Side-chain swaps in a two-helix minibinder against PqqC

A phenylalanine, the main aromatic residue of the site, projects from a helix of the pyrroloquinoline quinone biosynthesis protein PqqC. Leucines and a methionine lie nearby, and charged residues flank this nonpolar patch. The binder is a 64-residue chain that lays two helices across the surface. All structures and binding effects described here are computed, and none has been measured.

Target sequence: MLTQDLLALIDEKHLLKHPFYQAWSMGTLPIEVMKKYAEQYYHLERNFPNFLSAMLMSCDDESVRAHILDNFNDETGGSMNHRELWLQFGEAIGATREDMKNSEMLPETAAAIESFKELCSKSYLVGAAALAAYESQIPAIAAKKIEGLEKNYGVTEGIEFFRVHGIMDVKHANVWWDMIEAADLSDAQKEELRMASQKGAQVLWNFLDGILKAYMPEAVGMAC

Starting binder sequence: MDDDDVEDERRDILALFPIFLNSFRRLVRNFGSGSPESLEKILRVLEEVYEILIERIERFIERN

Here is the predicted structure of the unmutated complex.
Amino acid sequence: MLTQDLLALIDEKHLLKHPFYQAWSMGTLPIEVMKKYAEQYYHLERNFPNFLSAMLMSCDDESVRAHILDNFNDETGGSMNHRELWLQFGEAIGATREDMKNSEMLPETAAAIESFKELCSKSYLVGAAALAAYESQIPAIAAKKIEGLEKNYGVTEGIEFFRVHGIMDVKHANVWWDMIEAADLSDAQKEELRMASQKGAQVLWNFLDGILKAYMPEAVGMAC
Amino acid sequence: MDDDDVEDERRDILALFPIFLNSFRRLVRNFGSGSPESLEKILRVLEEVYEILIERIERFIERN
Repeated sequence: MLTQDLLALIDEKHLLKHPFYQAWSMGTLPIEVMKKYAEQYYHLERNFPNFLSAMLMSCDDESVRAHILDNFNDETGGSMNHRELWLQFGEAIGATREDMKNSEMLPETAAAIESFKELCSKSYLVGAAALAAYESQIPAIAAKKIEGLEKNYGVTEGIEFFRVHGIMDVKHANVWWDMIEAADLSDAQKEELRMASQKGAQVLWNFLDGILKAYMPEAVGMAC
Repeated sequence: MDDDDVEDERRDILALFPIFLNSFRRLVRNFGSGSPESLEKILRVLEEVYEILIERIERFIERN
């Protein structure tokens, strides 16, 4: 029941409804704008482990702590961590590692990072609701990105980031849903989680708005 | 690995230290009165974070 409410709130601002991804799917997103997106998104990718560590520090449940730690390790560990996979994607579309690592954050990018840090620091359940808004959408978005890259941009290599996240974020989102479903929550706590999921979806929407405003201003007048 | 990659890896490792200390402190607090089941759960998380932390530190030293 609560998970269905959170999913409905996330769906109101589902990123596939955003003009950015509509343009990606239609092949009308200029490659130069896609490069700028890669630069801005690297800031989110680079900060994602910090969201998880904030949740870990506030969590008293050992089984939950183990799951958050697994997610942290998935994002940062191994020979090909997720930051590296993103850099490989950026290179595949003509961006440079230097630009992705050193670009200035747009105000909307900085606001998204600040919002996730704040929500993940409040409690592990508030953090789970916020990160579920992020990770629950990623499998569908990753599939559309791969399809659009192949069909419209001729990019078929360097896209391992999307394949990994298409599978792994199903697992991660299910862990967040399971935590929320198992929790014994007051009505006030349930409302706090609704607000967290709604805020998570909204700041990701605003992140894409920021990219269009800065780099594709003719698109700003389009209704979503 | 460039300077920004080194700093990201260092930051990840630094984030693990407080998590390790917190897990160790939880074991200490619960050892005298905790059930075997609860102690085993605490110990499992402590061992996991320790293994990750050591592996990452060793890899960081070897690469840098």

The binder's first helix covers the target's Phe72, Leu56 and Met57, while its second runs along the target's Glu62, Leu69 and Asn73. Each candidate carries one or more swaps in the binder and is compared with the reference, the best design up to that point. The starting binder is the first reference.

Candidate 1. E48D shortens a glutamate in the second helix that rests against the target's Leu69 and lies near the like-charged Asp70. Computed binding is essentially unchanged, and the swap is not kept. Asp48 only grazes Leu69 and is still negative, which suggests that the glutamate's contact with the leucine is worth little.

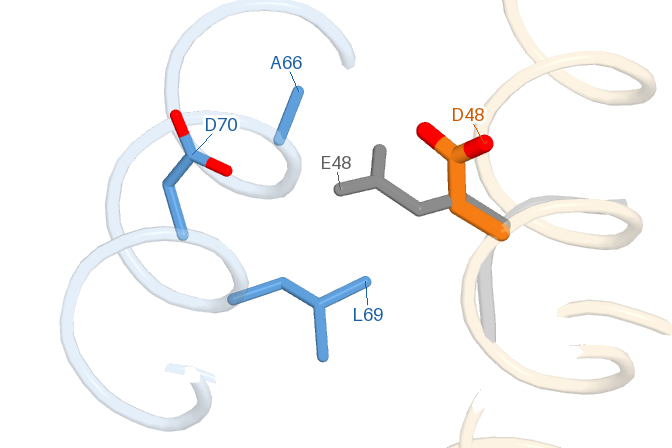
E48D beside the target's Ala66, Leu69 and Asp70, with the old side chain in gray, the new one in orange and target residues in blue. Throughout, dashed lines are the polar contacts of just the one model drawn; the text follows the consensus of the predictions, so the two can differ.

Candidate 2. R26Y replaces an arginine in the first helix that forms a salt bridge with the target's Glu62, hydrogen-bonds to the backbone of Asp60, and lies against Asp60 and the like-charged Arg65. The swap is predicted to diminish binding sharply and is discarded. The complex cannot be modelled with confidence, so no contacts can be assigned to Tyr26. A rigid, neutral ring is probably a poor substitute for a flexible cation at this acidic spot.

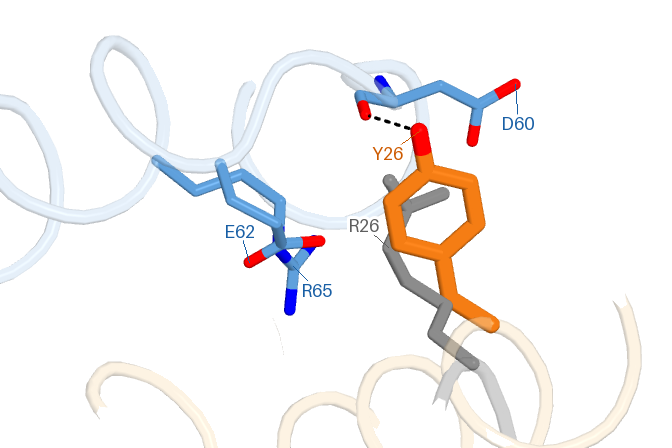
R26Y with the target's Asp60, Glu62 and Arg65.

Candidate 3. I19M changes a first-helix isoleucine that sits against the target's Ser53 and Leu56. Computed binding goes up, and this candidate becomes the reference. Met19 keeps those contacts and also reaches the target's Phe72. Elsewhere, the binder's Arg11 meets the target's Arg46, and the backbone of binder Ala15 hydrogen-bonds to target Ser53. The longer, unbranched methionine probably fills the nonpolar space between Leu56 and Phe72 more completely.

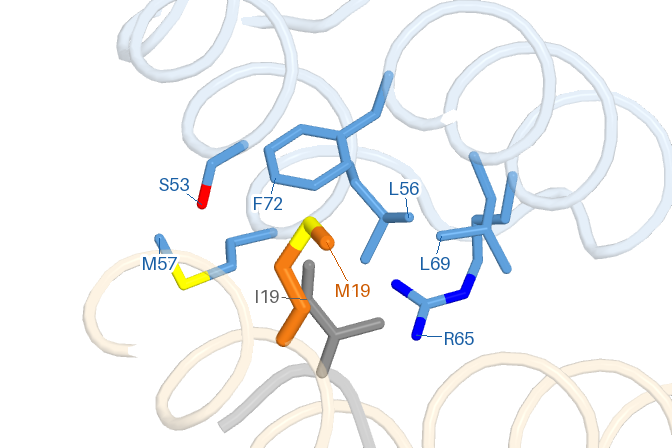
I19M among the target's Ser53, Leu56, Met57 and Phe72.

Candidate 4. D12W/V45I alters both helices. The binder's Asp12 touches the target's Thr76 and forms a salt bridge with Arg83, while binder Val45 lies against the target's Glu62 and Ala66 in the starting model. Computed binding goes down steeply, and neither swap is retained. No reliable placement of the binder emerges. Trading a paired charge for a bulky indole is a plausible cause, but crowding by Ile45 cannot be excluded.

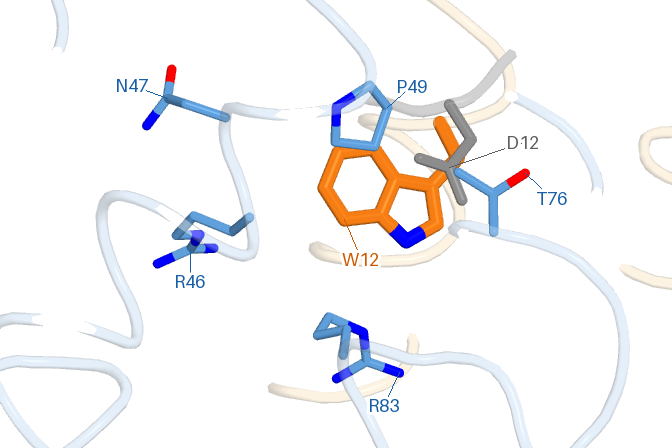
D12W near the target's Arg46, Thr76 and Arg83.

Candidate 5. L43Y/E48R makes two swaps in the second helix. Leu43 has no lasting contact with the target, and Glu48 touches the target's Leu69 close to Asp70. The pair is predicted to boost binding, and both swaps enter the reference. Arg48 stays against Leu69 and forms a salt bridge with Asp70, Tyr43 remains out of contact, and the binder's Arg11 slips away from the target's Arg46. Removing a negative charge from beside Asp70 is a reasonable explanation, although an indirect contribution from Tyr43 is also possible.

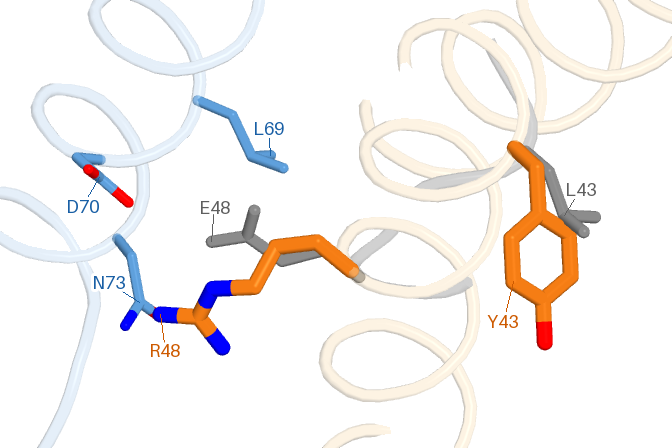
L43Y/E48R, with the target's Leu69, Asp70 and Asn73.

Candidate 6. R26N puts a short, neutral amide in place of the binder's arginine, which in the current reference forms salt bridges with the target's Asp60 as well as Glu62. Computed binding goes down by a wide margin, so Arg26 stays. Asn26 offers a hydrogen bond to Glu62 but loses the salt bridges and the bond to the Asp60 backbone. Polarity without charge and reach appears insufficient here.

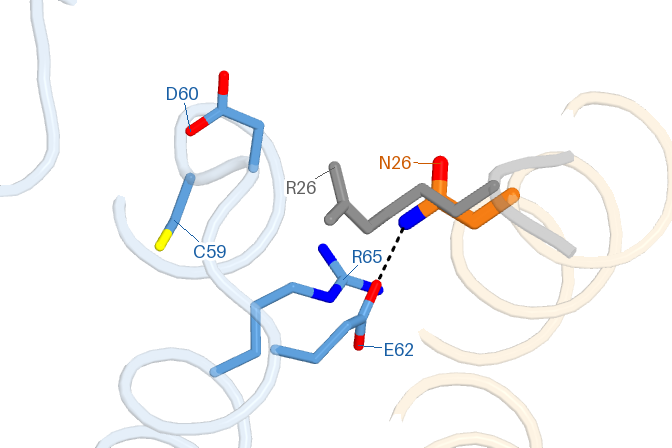
R26N facing the target's Asp60, Glu62 and Arg65.

Candidate 7. D2S removes a charge from the binder's N-terminal loop, where Asp2 forms a salt bridge with the target's Lys101. Predicted binding holds steady, and the reference stands. Ser2 only brushes Lys101, and the binder's Arg11 regains contact with the target's Arg46. A salt bridge from an exposed chain end probably adds little, particularly when the binder's Asp5 can pair with the same lysine.

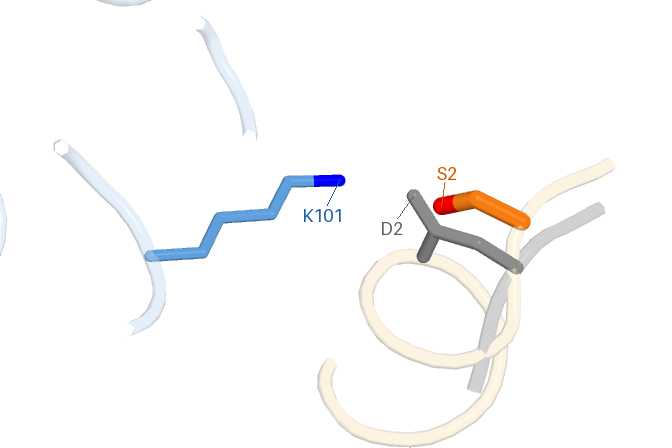
D2S next to the target's Lys101.

Candidate 8. D4S/R26L changes two sites along the first helix. Asp4 lies against the target's Lys101 and hydrogen-bonds to Asn102, while Arg26 engages the target's Asp60, Glu62 and Arg65. Together the swaps are predicted to diminish binding greatly, and both are dropped. Ser4 still meets Lys101 but not Asn102, Leu26 touches only Arg65, and the binder's Val45 loses contact with the target's Glu62. The earlier results at position 26 make the missing arginine the likelier cause, though this pair alone cannot show it.

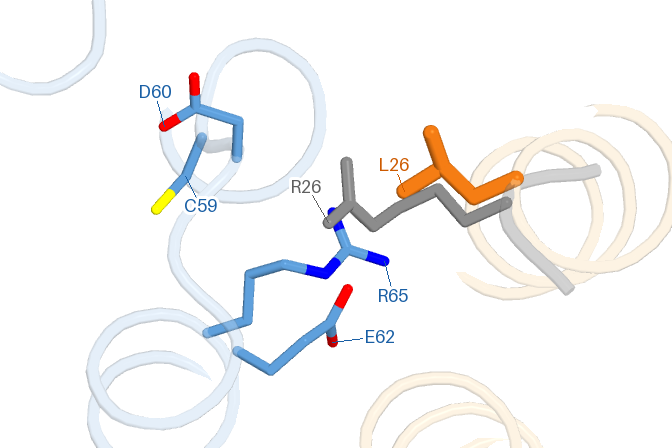
R26L alongside the target's Asp60, Glu62 and Arg65.

Candidate 9. L16F/M19A enlarges one nonpolar residue of the first helix and shrinks another. Leu16 touches the target's Phe72, and Met19 spans the target's Ser53, Leu56 and Phe72. Computed binding goes down heavily, and the reference keeps both residues. The binder's position is too uncertain for new contacts to be described. Alanine may leave a cavity where the methionine sat, phenylalanine may crowd Phe72, or both may apply.

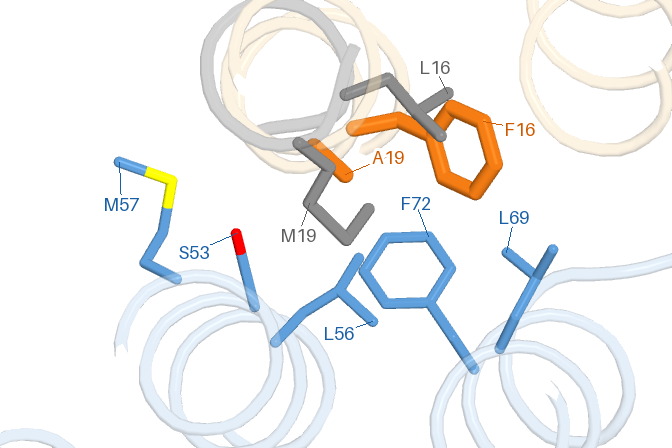
L16F/M19A with the target's Ser53, Leu56 and Phe72.

Candidate 10. R26L, now on its own, replaces the arginine that pairs with the target's Asp60 and Glu62. It is predicted to diminish binding severely and is not adopted. Leu26 rests against the target's Asp60 and Arg65 but can form neither salt bridges nor a side-chain hydrogen bond. A new hydrogen bond from the binder's Arg48 to the backbone of target Ala66 does not compensate. This swap alone is therefore enough to account for a loss like that of candidate 8, and nonpolar contact seems unable to replace the arginine's polar interactions.

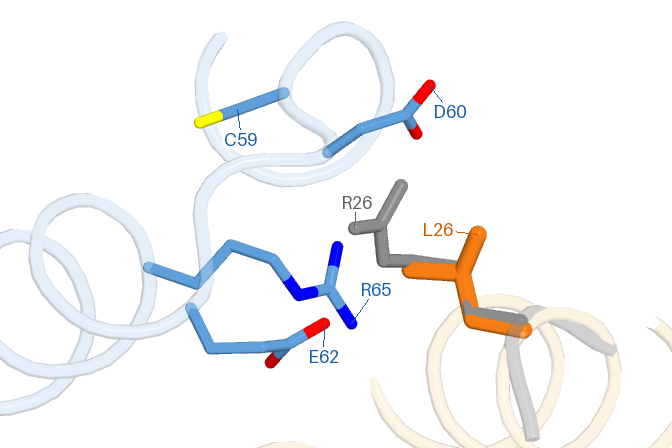
R26L as a single swap, near the target's Asp60, Glu62 and Arg65.

Candidate 11. R11N/A15L alters neighbouring turns of the first helix. Arg11 only skims the target's Arg46, Asn47 and Asn50, while Ala15 touches the target's Phe72 and hydrogen-bonds to Ser53 through its backbone. Computed binding goes up, and the pair is carried forward. Asn11 makes no persistent contact. Leu15 lacks the backbone bond but lies against the target's Pro49, Asn50, Ser53 and Phe72. Fuller coverage of this shallow surface probably helps, and removing a positive charge near Arg46 may too, but the two effects are not separated.

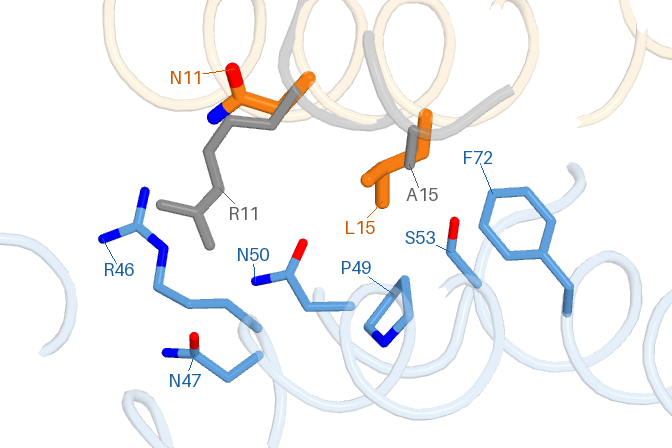
R11N/A15L beside the target's Arg46, Pro49, Asn50, Ser53 and Phe72.

Candidate 12. I61F changes a residue near the end of the second helix that has no regular contact with the target. The predicted effect on binding is negligible, and Ile61 is retained. Phe61 also lies clear of the target, which probably explains why the added bulk makes no difference.

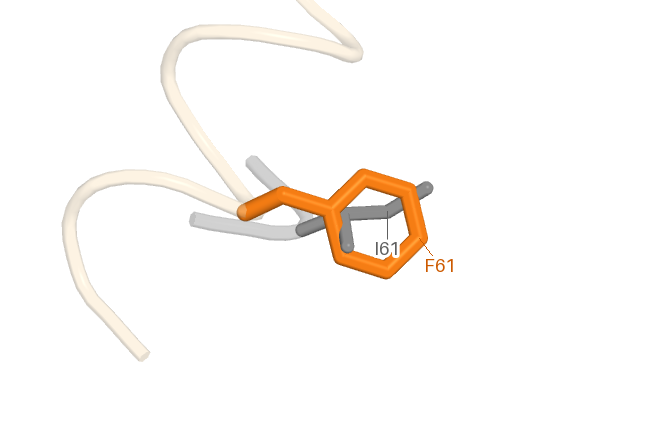
I61F, with no target residue close enough to be drawn.

Candidate 13. V49T introduces a hydroxyl group where a second-helix valine meets the target's Leu69. Computed binding stays about level, and the swap is set aside. Thr49 makes the same contact. Threonine has nearly the shape of valine, so shape may matter more here than strictly nonpolar character.

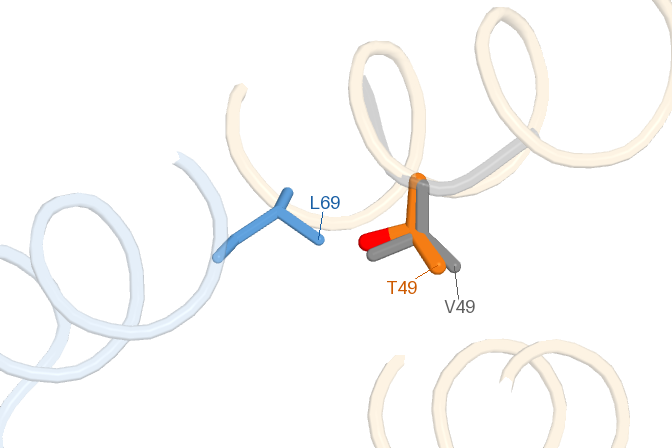
V49T at the target's Leu69.

Candidate 14. P18G removes a proline from the middle of the first helix, where it lies against the target's Met57. The swap is predicted to boost binding and joins the reference. Gly18 makes only glancing contact with Met57, so the contacts do not explain the gain. Proline lacks the backbone NH needed for helical hydrogen bonding, and its removal may let the helix settle more favorably, even though glycine is itself a weak helix former.

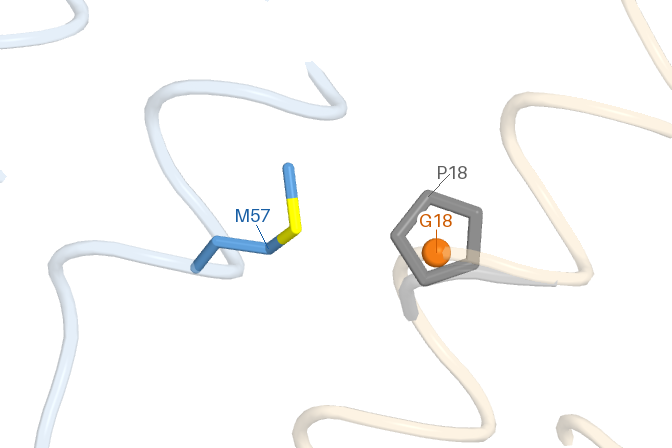
P18G opposite the target's Met57.

Candidate 15. R48W replaces the second-helix arginine, which in this reference touches the target's Leu69 but no longer holds a steady salt bridge with Asp70. Computed binding scarcely moves, and Arg48 remains. Trp48 spreads across the target's Ala66, Leu69 and Asp70. Elsewhere, binder Asp4 gains a hydrogen bond to target Asn102, and binder Arg26 loses its salt bridge with target Asp60. Since a neutral ring does about as well as arginine, any benefit at position 48 more likely comes from removing the acid than from adding a positive charge.

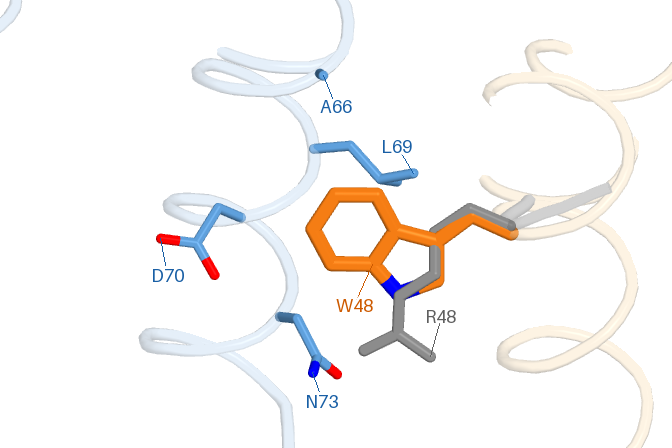
R48W with the target's Ala66, Leu69 and Asp70.

Candidate 16. D4S, by itself, changes the aspartate at the start of the first helix that lies against the target's Lys101. Predicted binding is much the same, and the reference is unchanged. Ser4 hydrogen-bonds to the target's Arg46 instead, and the binder's Asn22 gains a hydrogen bond to the backbone of target Met57. This edge of the interface seems to accept alternative polar contacts, which further points to R26L as the source of the loss in candidate 8.

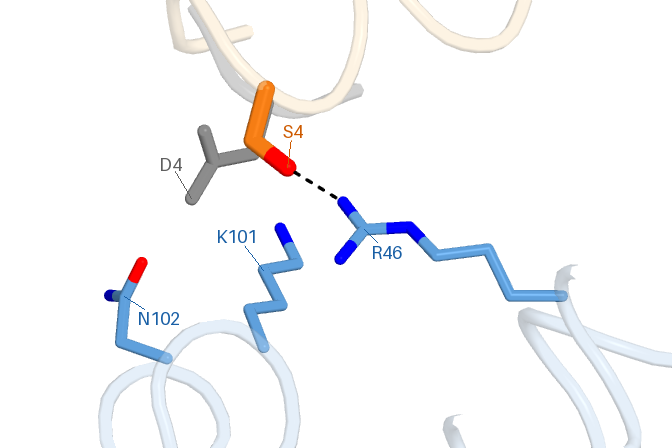
D4S near the target's Arg46, Lys101 and Asn102.

Candidate 17. D5E/R26A lengthens a first-helix acid that pairs with the target's Lys101 and truncates the arginine that pairs with the target's Asp60 and Glu62. Computed binding goes down markedly, and neither swap is kept. Glu5 preserves the salt bridge but approaches the target's like-charged Glu84. Ala26 hardly reaches Glu62, and the binder's Met19 loses contact with the target's Ser53. Loss of the arginine is probably the main cause, as with the other swaps at this position, though Glu5 may add some repulsion.

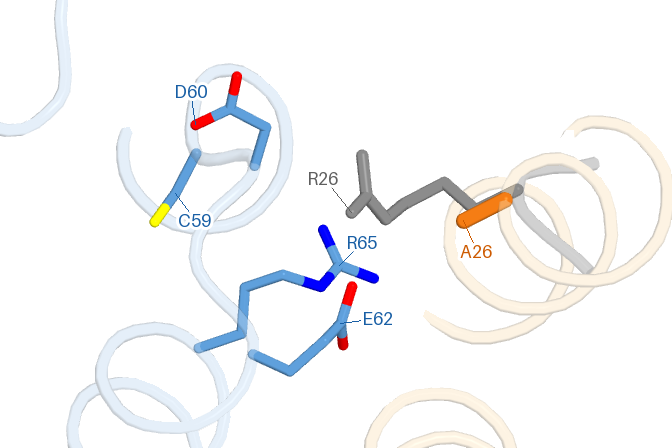
R26A with the target's Asp60, Glu62 and Arg65.

Candidate 18. S23Q extends a first-helix serine that hydrogen-bonds to the target's Arg65. No appreciable change in binding is predicted, and Ser23 stays. Gln23 hydrogen-bonds to both Arg65 and Glu62 of the target, and the binder's Arg56 gains a bond to the backbone of target Thr76. The added bonds may only offset the cost of ordering a longer side chain and displacing water.

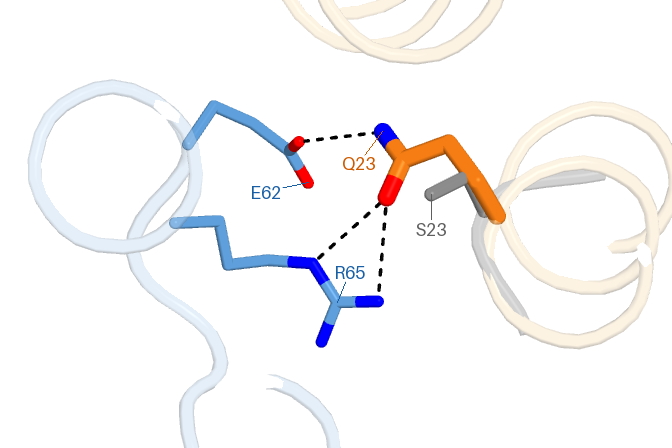
S23Q with the target's Glu62 and Arg65.

The best design overall is candidate 14, which carries R11N/A15L/P18G/I19M/L43Y/E48R. Its predicted binding is far stronger than that of the starting binder, and its interface is modelled with confidence.

Final binder sequence: MDDDDVEDERNDILLLFGMFLNSFRRLVRNFGSGSPESLEKIYRVLERVYEILIERIERFIERN

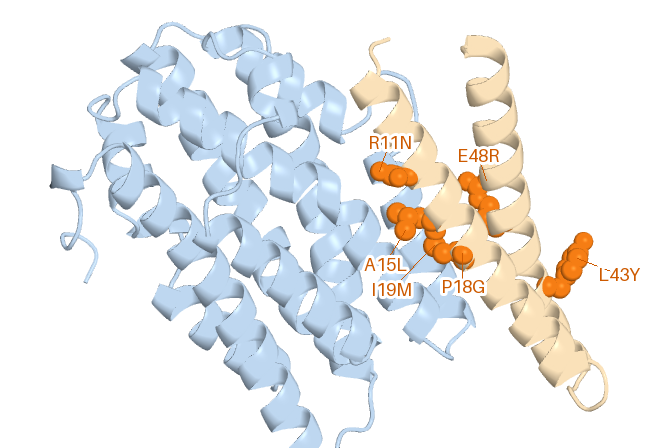
The whole final complex, with the target in pale blue, the binder in pale orange and the side chains that differ from the start as orange spheres.

Against PqqC, the predictions favor a nonpolar centre with a charged anchor beside it. The anchor is binder Arg26, whose long, positive side chain reaches the target's Asp60 and Glu62. Every candidate with tyrosine, asparagine, leucine or alanine there shows a large loss in computed binding. The centre is formed by binder Leu15, Leu16 and Met19 around the target's Phe72, where sizeable aliphatic or methionine side chains appear to fit well. Shrinking position 19 while enlarging position 16 is disfavored, and glycine is preferred to proline at position 18.

The favored design also keeps binder Asp8 and Asp12 against the target's Arg46 and Arg83, and binder Arg56 against the target's Asn73 and Thr76, although none of these is tested alone. Tryptophan at position 12 combined with isoleucine at 45 is best avoided. At binder position 48, near the target's Asp70, a large, non-acidic side chain seems preferable, with the caveat that arginine arrives together with L43Y. Binder positions 2, 4, 23, 49 and 61 tolerate the swaps tried without a predicted gain, so the predictions favor preserving Arg26 and filling the surface around the target's Phe72 over adding polar contacts at the rim.